# Designing a nanobody against FlaF: side-chain swaps around W84

W84 is the residue to know on this target. It is a large, flat aromatic side chain on a helical surface, and several parts of the binder meet it at once. The target is the flagellar biosynthesis regulator FlaF from Hyphomicrobiales, and the sequence used here may be one domain of it.

Target sequence: MYKLSYAEIMEGDLREARAREQIAIDHGIELMKRAEAEGGSSPQMSEALQYVQRLWVFFIENLTDPDNELAAPVKGDLISIGLWAIAEADRILADPSTGFAALIDVNKAIRDGLA

Around W84, the target offers greasy side chains (I81, L83, I86, A87, A102, V106, A109) and charged ones (D77, E88, R91, D105). The binder is a nanobody, a single antibody domain that binds mainly through three loops, CDR1 to CDR3. Both chains are numbered sequentially from their first residue.

Starting nanobody: QVQLVESGGGLVQPGGSLRLSCAASGFTFSGASMNWYRQVPGQGLEWVTSIFIGGFTFYADSVKGRFTVSRDNPKSTVSLQMNSLKPEDTGVYYCMALTDIYEIQQHWGQGTQVTVSS

In silico complex, binder last:
Amino acid sequence: MYKLSYAEIMEGDLREARAREQIAIDHGIELMKRAEAEGGSSPQMSEALQYVQRLWVFFIENLTDPDNELAAPVKGDLISIGLWAIAEADRILADPSTGFAALIDVNKAIRDGLA
Amino acid sequence: QVQLVESGGGLVQPGGSLRLSCAASGFTFSGASMNWYRQVPGQGLEWVTSIFIGGFTFYADSVKGRFTVSRDNPKSTVSLQMNSLKPEDTGVYYCMALTDIYEIQQHWGQGTQVTVSS
């Protein structure tokens, strides 16, 4: 089981949580674009995909927290999108020819929705 | 037992249309994201589109505006309407369900062949 190592993010500035979520997603997109430009199975690919998986584990745990006040339909969609993102990252790790386009597009759409 | 069965593939000329269907059983369909992937021989699986539990959809850039995914929860089916087909759309199309809860489990159909050829 992957221990959530983002405790520092949660303890940081919760009043600015939306902005921190956008920054965290942008970082994941940047890592994926860099790995894509380098053309394959590399340490950068593994770093990008593990970061994206850890990010969505963190978001899902936050979305399932009873104190999370986001509307239930929105929580459901975000949780299911997050599960998809984690699974997609696993498939890219197993077969790099899958590519990053799907993950980049979905994470960008979610980042844009936070604005 | 989870089962996904794709249908509706076939041979079509460029510019034509096909409608794929995926019939699901053995799990709570309304609680799963439904996904379409395709495989061109000699290449990896390419994500085509996803439809999530609340109805949100995402499309690969290569199919945006030409393909439309939809789900019918009472009938436990997901459909893919493919318009303006191109030779590049040729491949085996797979339906995939991600079920919720505890462990992320991917369930795959056996695929349906789509061939776009002049």

In the starting model, the binder's F52 and F58, both in CDR2, pack on greasy target residues, while G54 makes a backbone H-bond to the target's D77. In CDR3, L98 packs on W84 and A87, and I104 on L83 and I86. From the framework, Y37 H-bonds to W84 and E88, and W47 packs on W84 and A102.

Structures and outcomes alike are computed; no experiment has yet checked any of these effects. Each step below applies one or more swaps to the working design and compares the result with it.

## F52Y/G54R

The F52Y/G54R pair is strongly disfavored by the calculation, so the working design stays as it is. Both positions are in CDR2. Before the swap, F52 packs on the target's S80, I81 and W84, and G54 reaches D77 through its backbone. Afterwards the model can't place either new residue reliably. Tyrosine adds a polar group to a greasy contact and arginine adds bulk where there was no side chain, so either could be the problem; the pair can't say which.

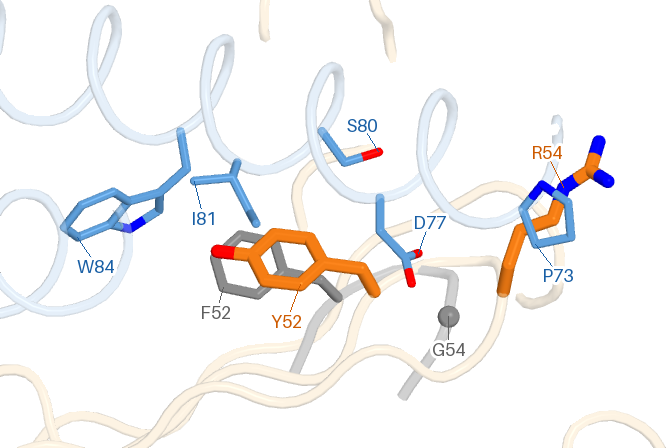
F52Y/G54R in close-up, with the old side chains in gray, the new ones in orange and the target's P73, D77, S80, I81 and W84 in blue. Each close-up shows one of several predicted models, with close polar atoms joined by dashes; the text counts only contacts that most of the models share.

## F52I/G54S

F52I/G54S comes out far behind in the prediction, and the working design is kept. The same two CDR2 residues change, this time to a greasy but non-aromatic side chain and a small polar one. Neither gets a dependable position against the target. Losing the aromatic ring beside W84 is a plausible cause, though G54S changes at the same time and may contribute.

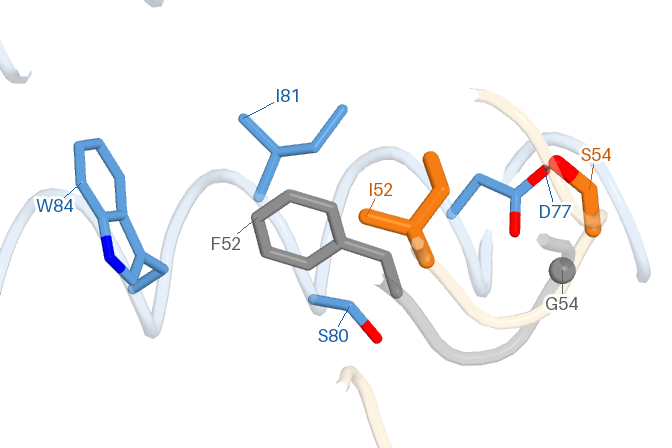
F52I/G54S beside the target's D77, S80, I81 and W84.

## S50F

S50F, a single swap, is disfavored by a wide margin in the calculation, and the working design doesn't change. S50 is in CDR2, where it only grazes the target's W84. Phenylalanine might seem a natural partner for a tryptophan, but the model finds no reliable placement for it. The likely reason is size: a small residue in close quarters is replaced by a large one.

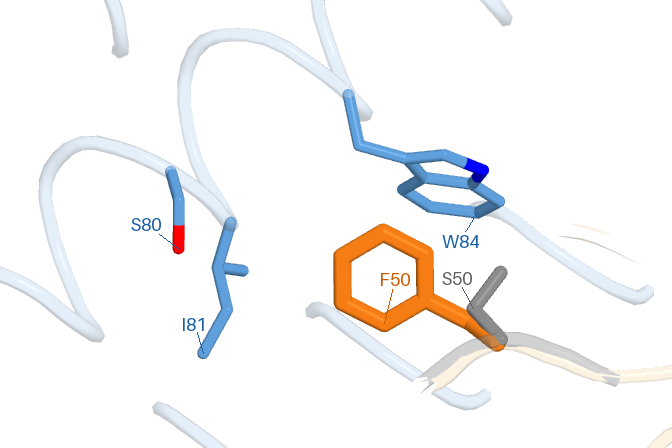
S50F, laid onto the earlier design's pose, near the target's S80, I81 and W84.

## I104E

I104E comes out behind in the prediction, by a plain margin, and is not carried forward. I104 belongs to CDR3 and packs on the target's L83 and I86, a greasy contact. Glutamate's position there is uncertain in the model. A negative charge is a poor match for two greasy side chains, which probably accounts for the drop.

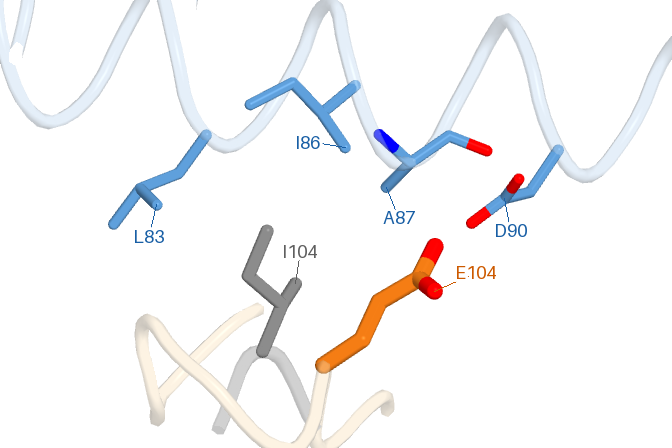
I104E with the target's L83, I86, A87 and D90.

## S50I

With S50I, the calculation again disfavors the new design heavily, and the working design stands. This is the CDR2 position that lightly touches W84. Isoleucine is greasy like phenylalanine but has no ring, and it too lacks a trustworthy pose. Since both are much bulkier than serine, lack of room remains the simplest inference.

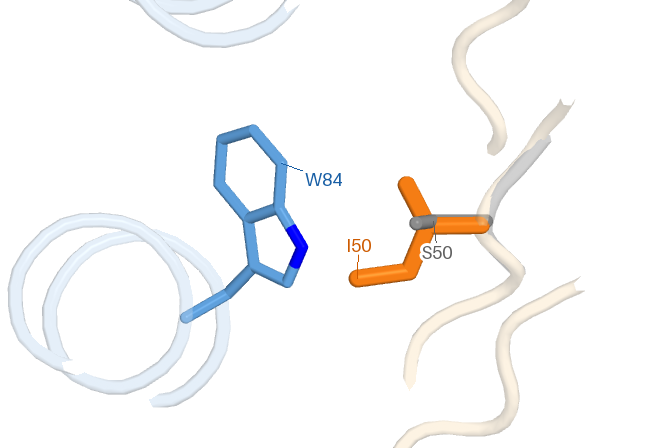
S50I and the target's W84.

## F52D

F52D falls far behind in the prediction and is dropped. Here F52 changes alone, so the result belongs to this position. The phenylalanine's packing on S80, I81 and W84 is replaced by a short, negatively charged side chain that the model can't settle. Aspartate can't supply greasy contact, and the target's D77, close by, carries the same charge.

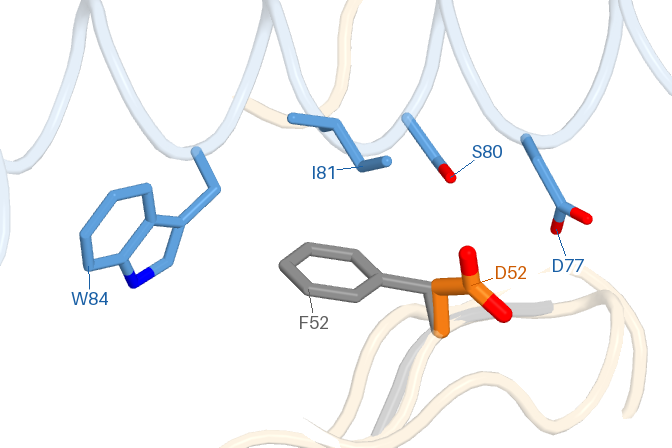
F52D, laid onto the earlier design's pose, with the target's D77, S80, I81 and W84.

## F52L

F52L is also far out of favor in the calculation, leaving the working design in place. This is the gentlest of the single swaps at F52 so far, because leucine stays greasy. Even so, its pose against I81 and W84 is not dependable. What leucine lacks is the flat aromatic ring, which suggests that greasiness alone is not enough beside W84.

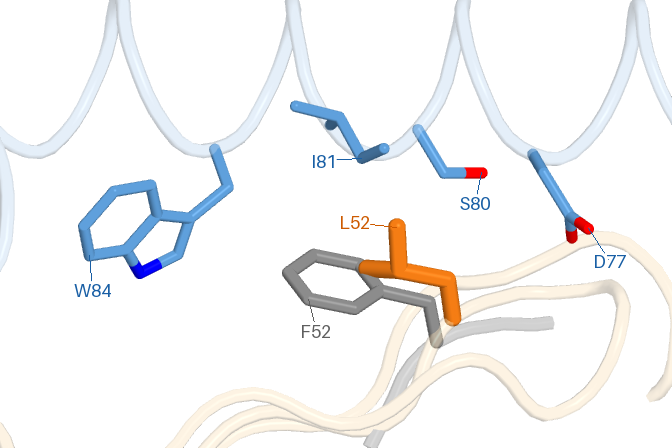
F52L facing the target's D77, S80, I81 and W84.

## G55D

G55D comes out well behind in the prediction, and the working design is retained. G55 is at the tip of CDR2, where it makes slight contact with the target's D77. The aspartate that replaces it has no reliable placement. Putting a negative charge near another negative charge should cause repulsion, a reasonable explanation here.

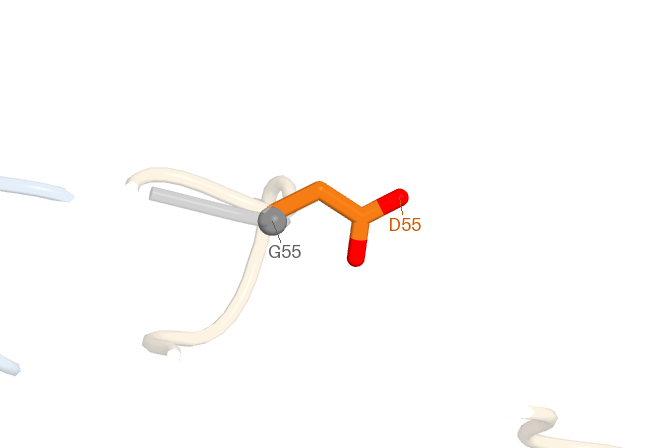
G55D at the tip of CDR2, where no target residue is close enough to be drawn.

## F52G/G54Q

F52G/G54Q is strongly disfavored by the calculation and goes no further. The first swap removes the side chain that packs on S80, I81 and W84; the second adds a long polar one where G54 offers only backbone to D77. Neither residue is placed with confidence. Glycine has nothing to pack with, so a loss at position 52 is expected, but the share due to G54Q is unknown.

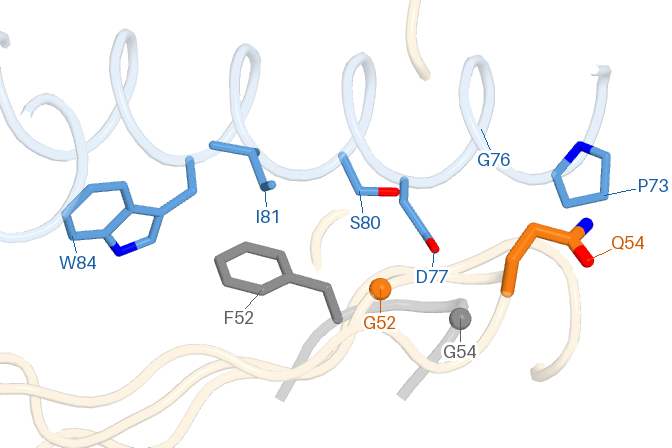
F52G/G54Q around the target's P73, G76, D77, S80, I81 and W84.

## F58L

F58L is strongly favored by the calculation and becomes the working design. F58, near the end of CDR2, packs on the target's I81, V106 and A109; L58 keeps only V106. The gains are elsewhere in CDR2: F52 now also packs on D77, I53 makes a backbone H-bond to S80, and G55 makes one to D77. The framework's W108 loses its packing on R91. One inference is that the smaller leucine lets the rest of the loop sit better, which would outweigh its own lost contacts.

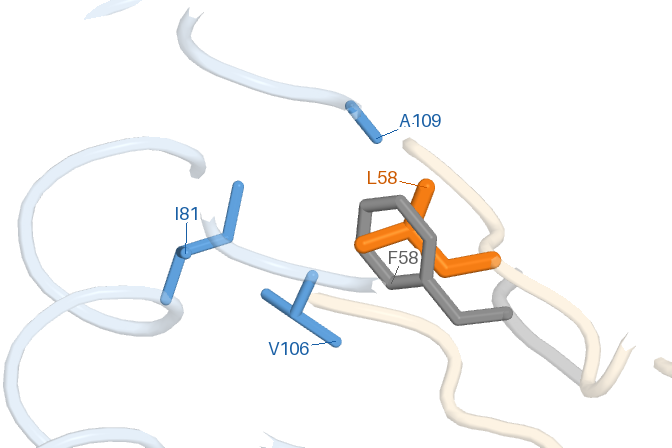
F58L with the target's I81, V106 and A109.

## N35D/D100G

N35D/D100G comes out far behind in the prediction, so the design with L58 is kept. N35, in CDR1, lightly touches W84 in the working design, and D35 does the same. D100, in CDR3, has no steady partner on the target, while G100 grazes L83. These contacts hardly differ, so they don't explain so large a drop, and the two swaps can't be separated.

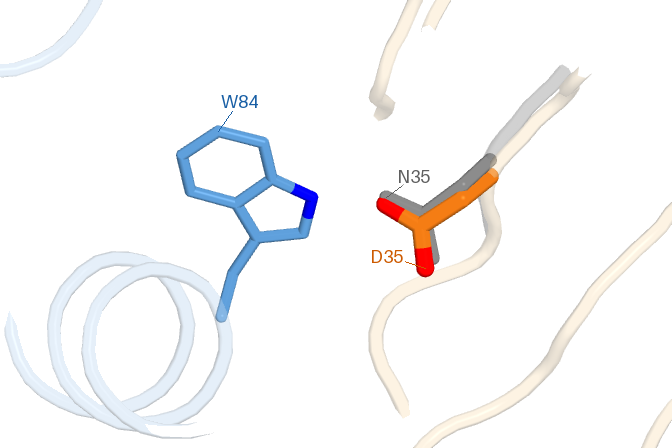
N35D next to the target's W84.

## S33I/I104L

S33I/I104L is disfavored by a large margin in the calculation and is not adopted. S33, in CDR1, just reaches the target's S80, and I104 in CDR3 packs on L83 and I86. Neither replacement has a pose to rely on. Leucine is about as greasy as isoleucine, so the added bulk of I33 is the more obvious suspect, but only separate swaps could settle it.

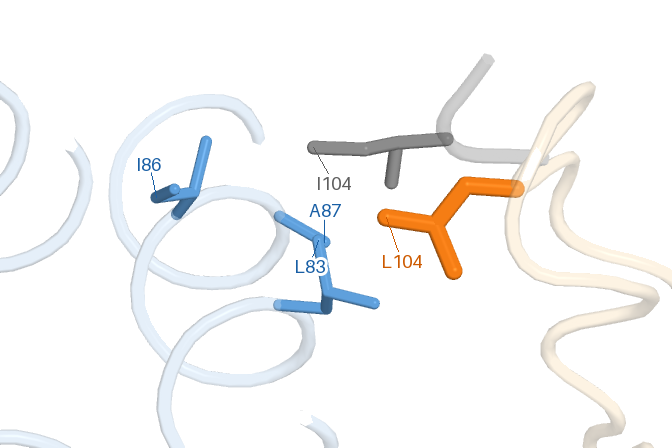
I104L with the target's L83, I86 and A87.

## G54T/D100S

G54T/D100S lands far behind in the prediction, and the working design holds. Locally, the contacts look richer: T54 keeps the backbone H-bond to D77, adds a second H-bond to it, and packs on P73 and D77, while S100 grazes L83. The cost appears nearby. F52 no longer packs on W84, and I53 loses both its packing on S80 and its backbone H-bond there. A bulkier residue at 54 may shift the loop away from its better contacts, though D100S can't be ruled out as a cause.

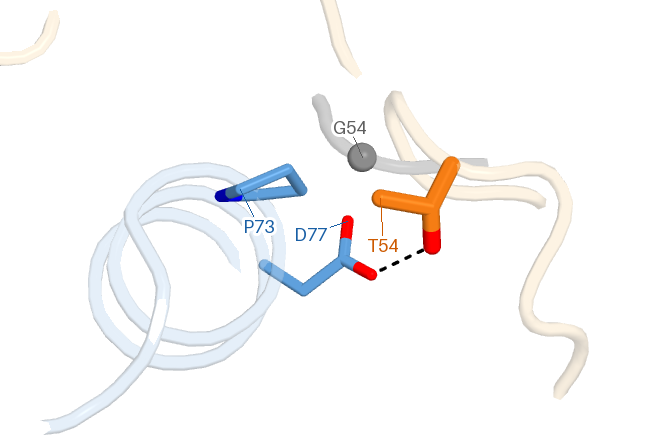
G54T beside the target's P73 and D77.

## S50F/D100V

S50F/D100V is heavily disfavored by the calculation and is set aside. S50F returns, now with L58 in the background and a greasy valine in CDR3. Neither F50 nor V100 is placed reliably. The outcome agrees with the earlier S50F swap, so crowding at 50 remains a fair inference; the effect of D100V alone is not shown.

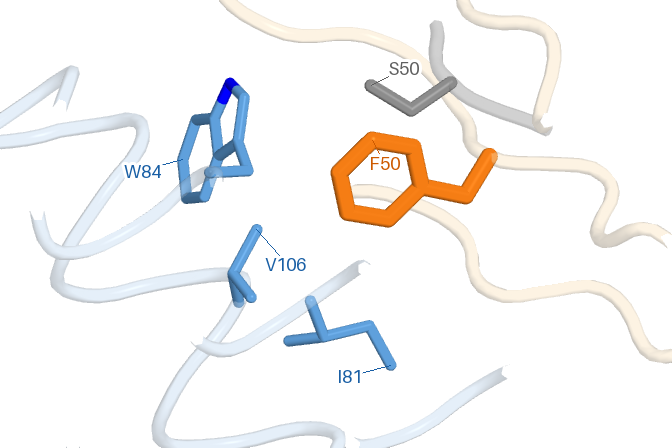
S50F with the target's I81, W84 and V106.

## S33A/D100A

S33A/D100A comes out ahead in the prediction, by a plain margin, and both swaps are carried forward. A33 still only brushes the target's S80, as S33 did. In CDR3, D100 had no steady contact, whereas A100 packs on L83; in exchange, L98 gives up its packing on A87. Replacing a charged residue with a small greasy one near a leucine makes chemical sense, but the gain belongs to the pair.

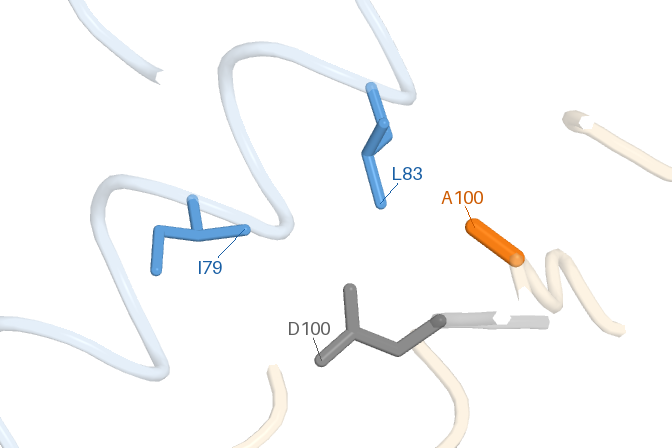
D100A near the target's I79 and L83.

## S50N

S50N is disfavored by a wide margin in the calculation, and the working design is unchanged. Asparagine is polar, like serine, but larger. It lightly touches both W84 and V106, and I53 loses its backbone H-bond to S80. The new contact at V106 doesn't compensate. With phenylalanine and isoleucine also failing here, size explains all three better than polarity does.

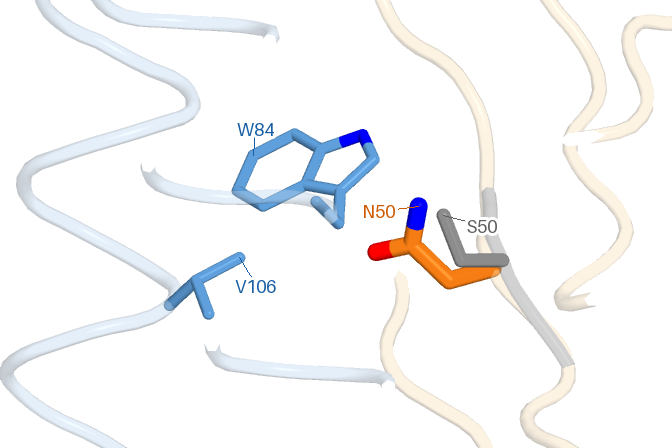
S50N with the target's W84 and V106.

## I53V/F56K

I53V/F56K is favored by the calculation, by a plain margin, and becomes the working design. Both residues are in CDR2. V53 keeps everything I53 had: packing on the target's G76 and S80, and a backbone H-bond to S80. K56 keeps the backbone H-bond to D77 and the packing on it, but loses F56's contact with I81. Lysine's positive charge suits the negative D77, a likely benefit, although the two swaps were not tried apart.

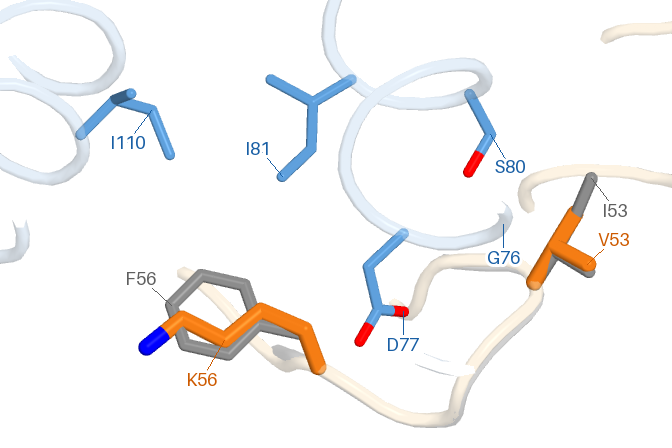
I53V/F56K around the target's G76, D77, S80, I81 and I110.

## A33G

A33G makes next to no difference in the calculation, so the working design keeps its alanine. Glycine, like alanine, barely reaches the target's S80 from CDR1. With so little contact before or after, a flat result is unsurprising.

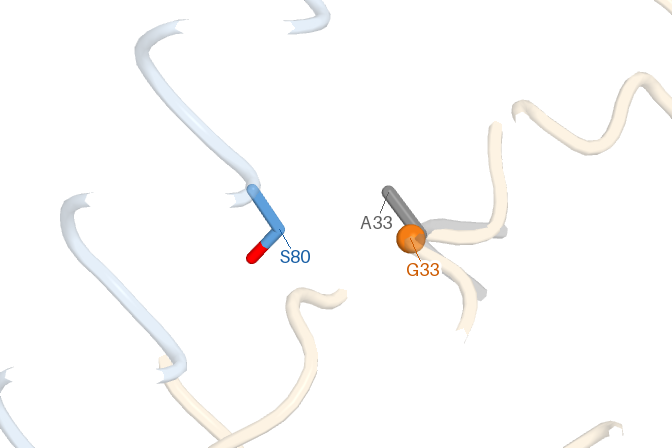
A33G and the target's S80.

## The final design

The best design overall is the one reached with I53V/F56K. It carries S33A, I53V, F56K, F58L and D100A, and is predicted to be far better than the starting nanobody.

Final nanobody: QVQLVESGGGLVQPGGSLRLSCAASGFTFSGAAMNWYRQVPGQGLEWVTSIFVGGKTLYADSVKGRFTVSRDNPKSTVSLQMNSLKPEDTGVYYCMALTAIYEIQQHWGQGTQVTVSS

Its modelled interface is confident, but whether it binds FlaF in reality is unknown.

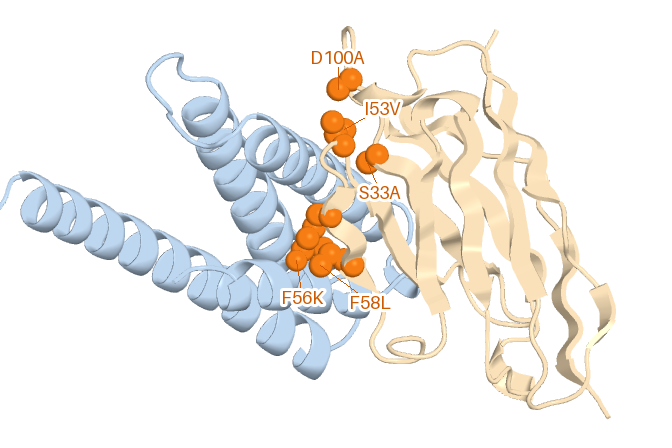
The whole final complex, with the target in pale blue, the binder in pale orange and the side chains that differ from the start as orange spheres.

## What this target wants from a binder

The predictions favor a binder that surrounds W84 with greasy and aromatic side chains and meets D77 with backbone.

Position 52 should stay phenylalanine. Leucine and aspartate each fail there alone, and tyrosine, isoleucine and glycine fail in pairs with a swap at 54. A greasy, aromatic side chain is the only kind that holds up.

Position 50 needs to be small. Phenylalanine, isoleucine and asparagine are all heavily disfavored, whatever their polarity.

Glycine is the safe choice at 54 and 55, where the backbone H-bonds to D77. G55D fails alone. Every swap at 54 came with another, so the case there is weaker, though none of them helped. Avoid negative charge near D77; lysine at 56 looks suitable, with the credit shared with valine at 53.

At 58, leucine is strongly preferred to phenylalanine, even though it makes fewer contacts of its own. A contact tally at one position can mislead, as G54T/D100S also suggests.

In CDR3, keep a greasy residue at 104 to face L83 and I86, and avoid charge there. Alanine at 100 is promising but was tested only alongside S33A. Position 33 tolerates alanine or glycine equally well.

Y37, W47, L98 and Q106 were never varied. In the final model, Y37 H-bonds to W84, E88 and R91, W47 packs on W84, A102 and V106, L98 packs on L83 and W84, and Q106 both H-bonds to and packs on R91, so they are sensible to keep. The binder's D61 sits close to the target's D105, which has the same charge. It is an untested spot where a neutral or positive side chain might be worth trying.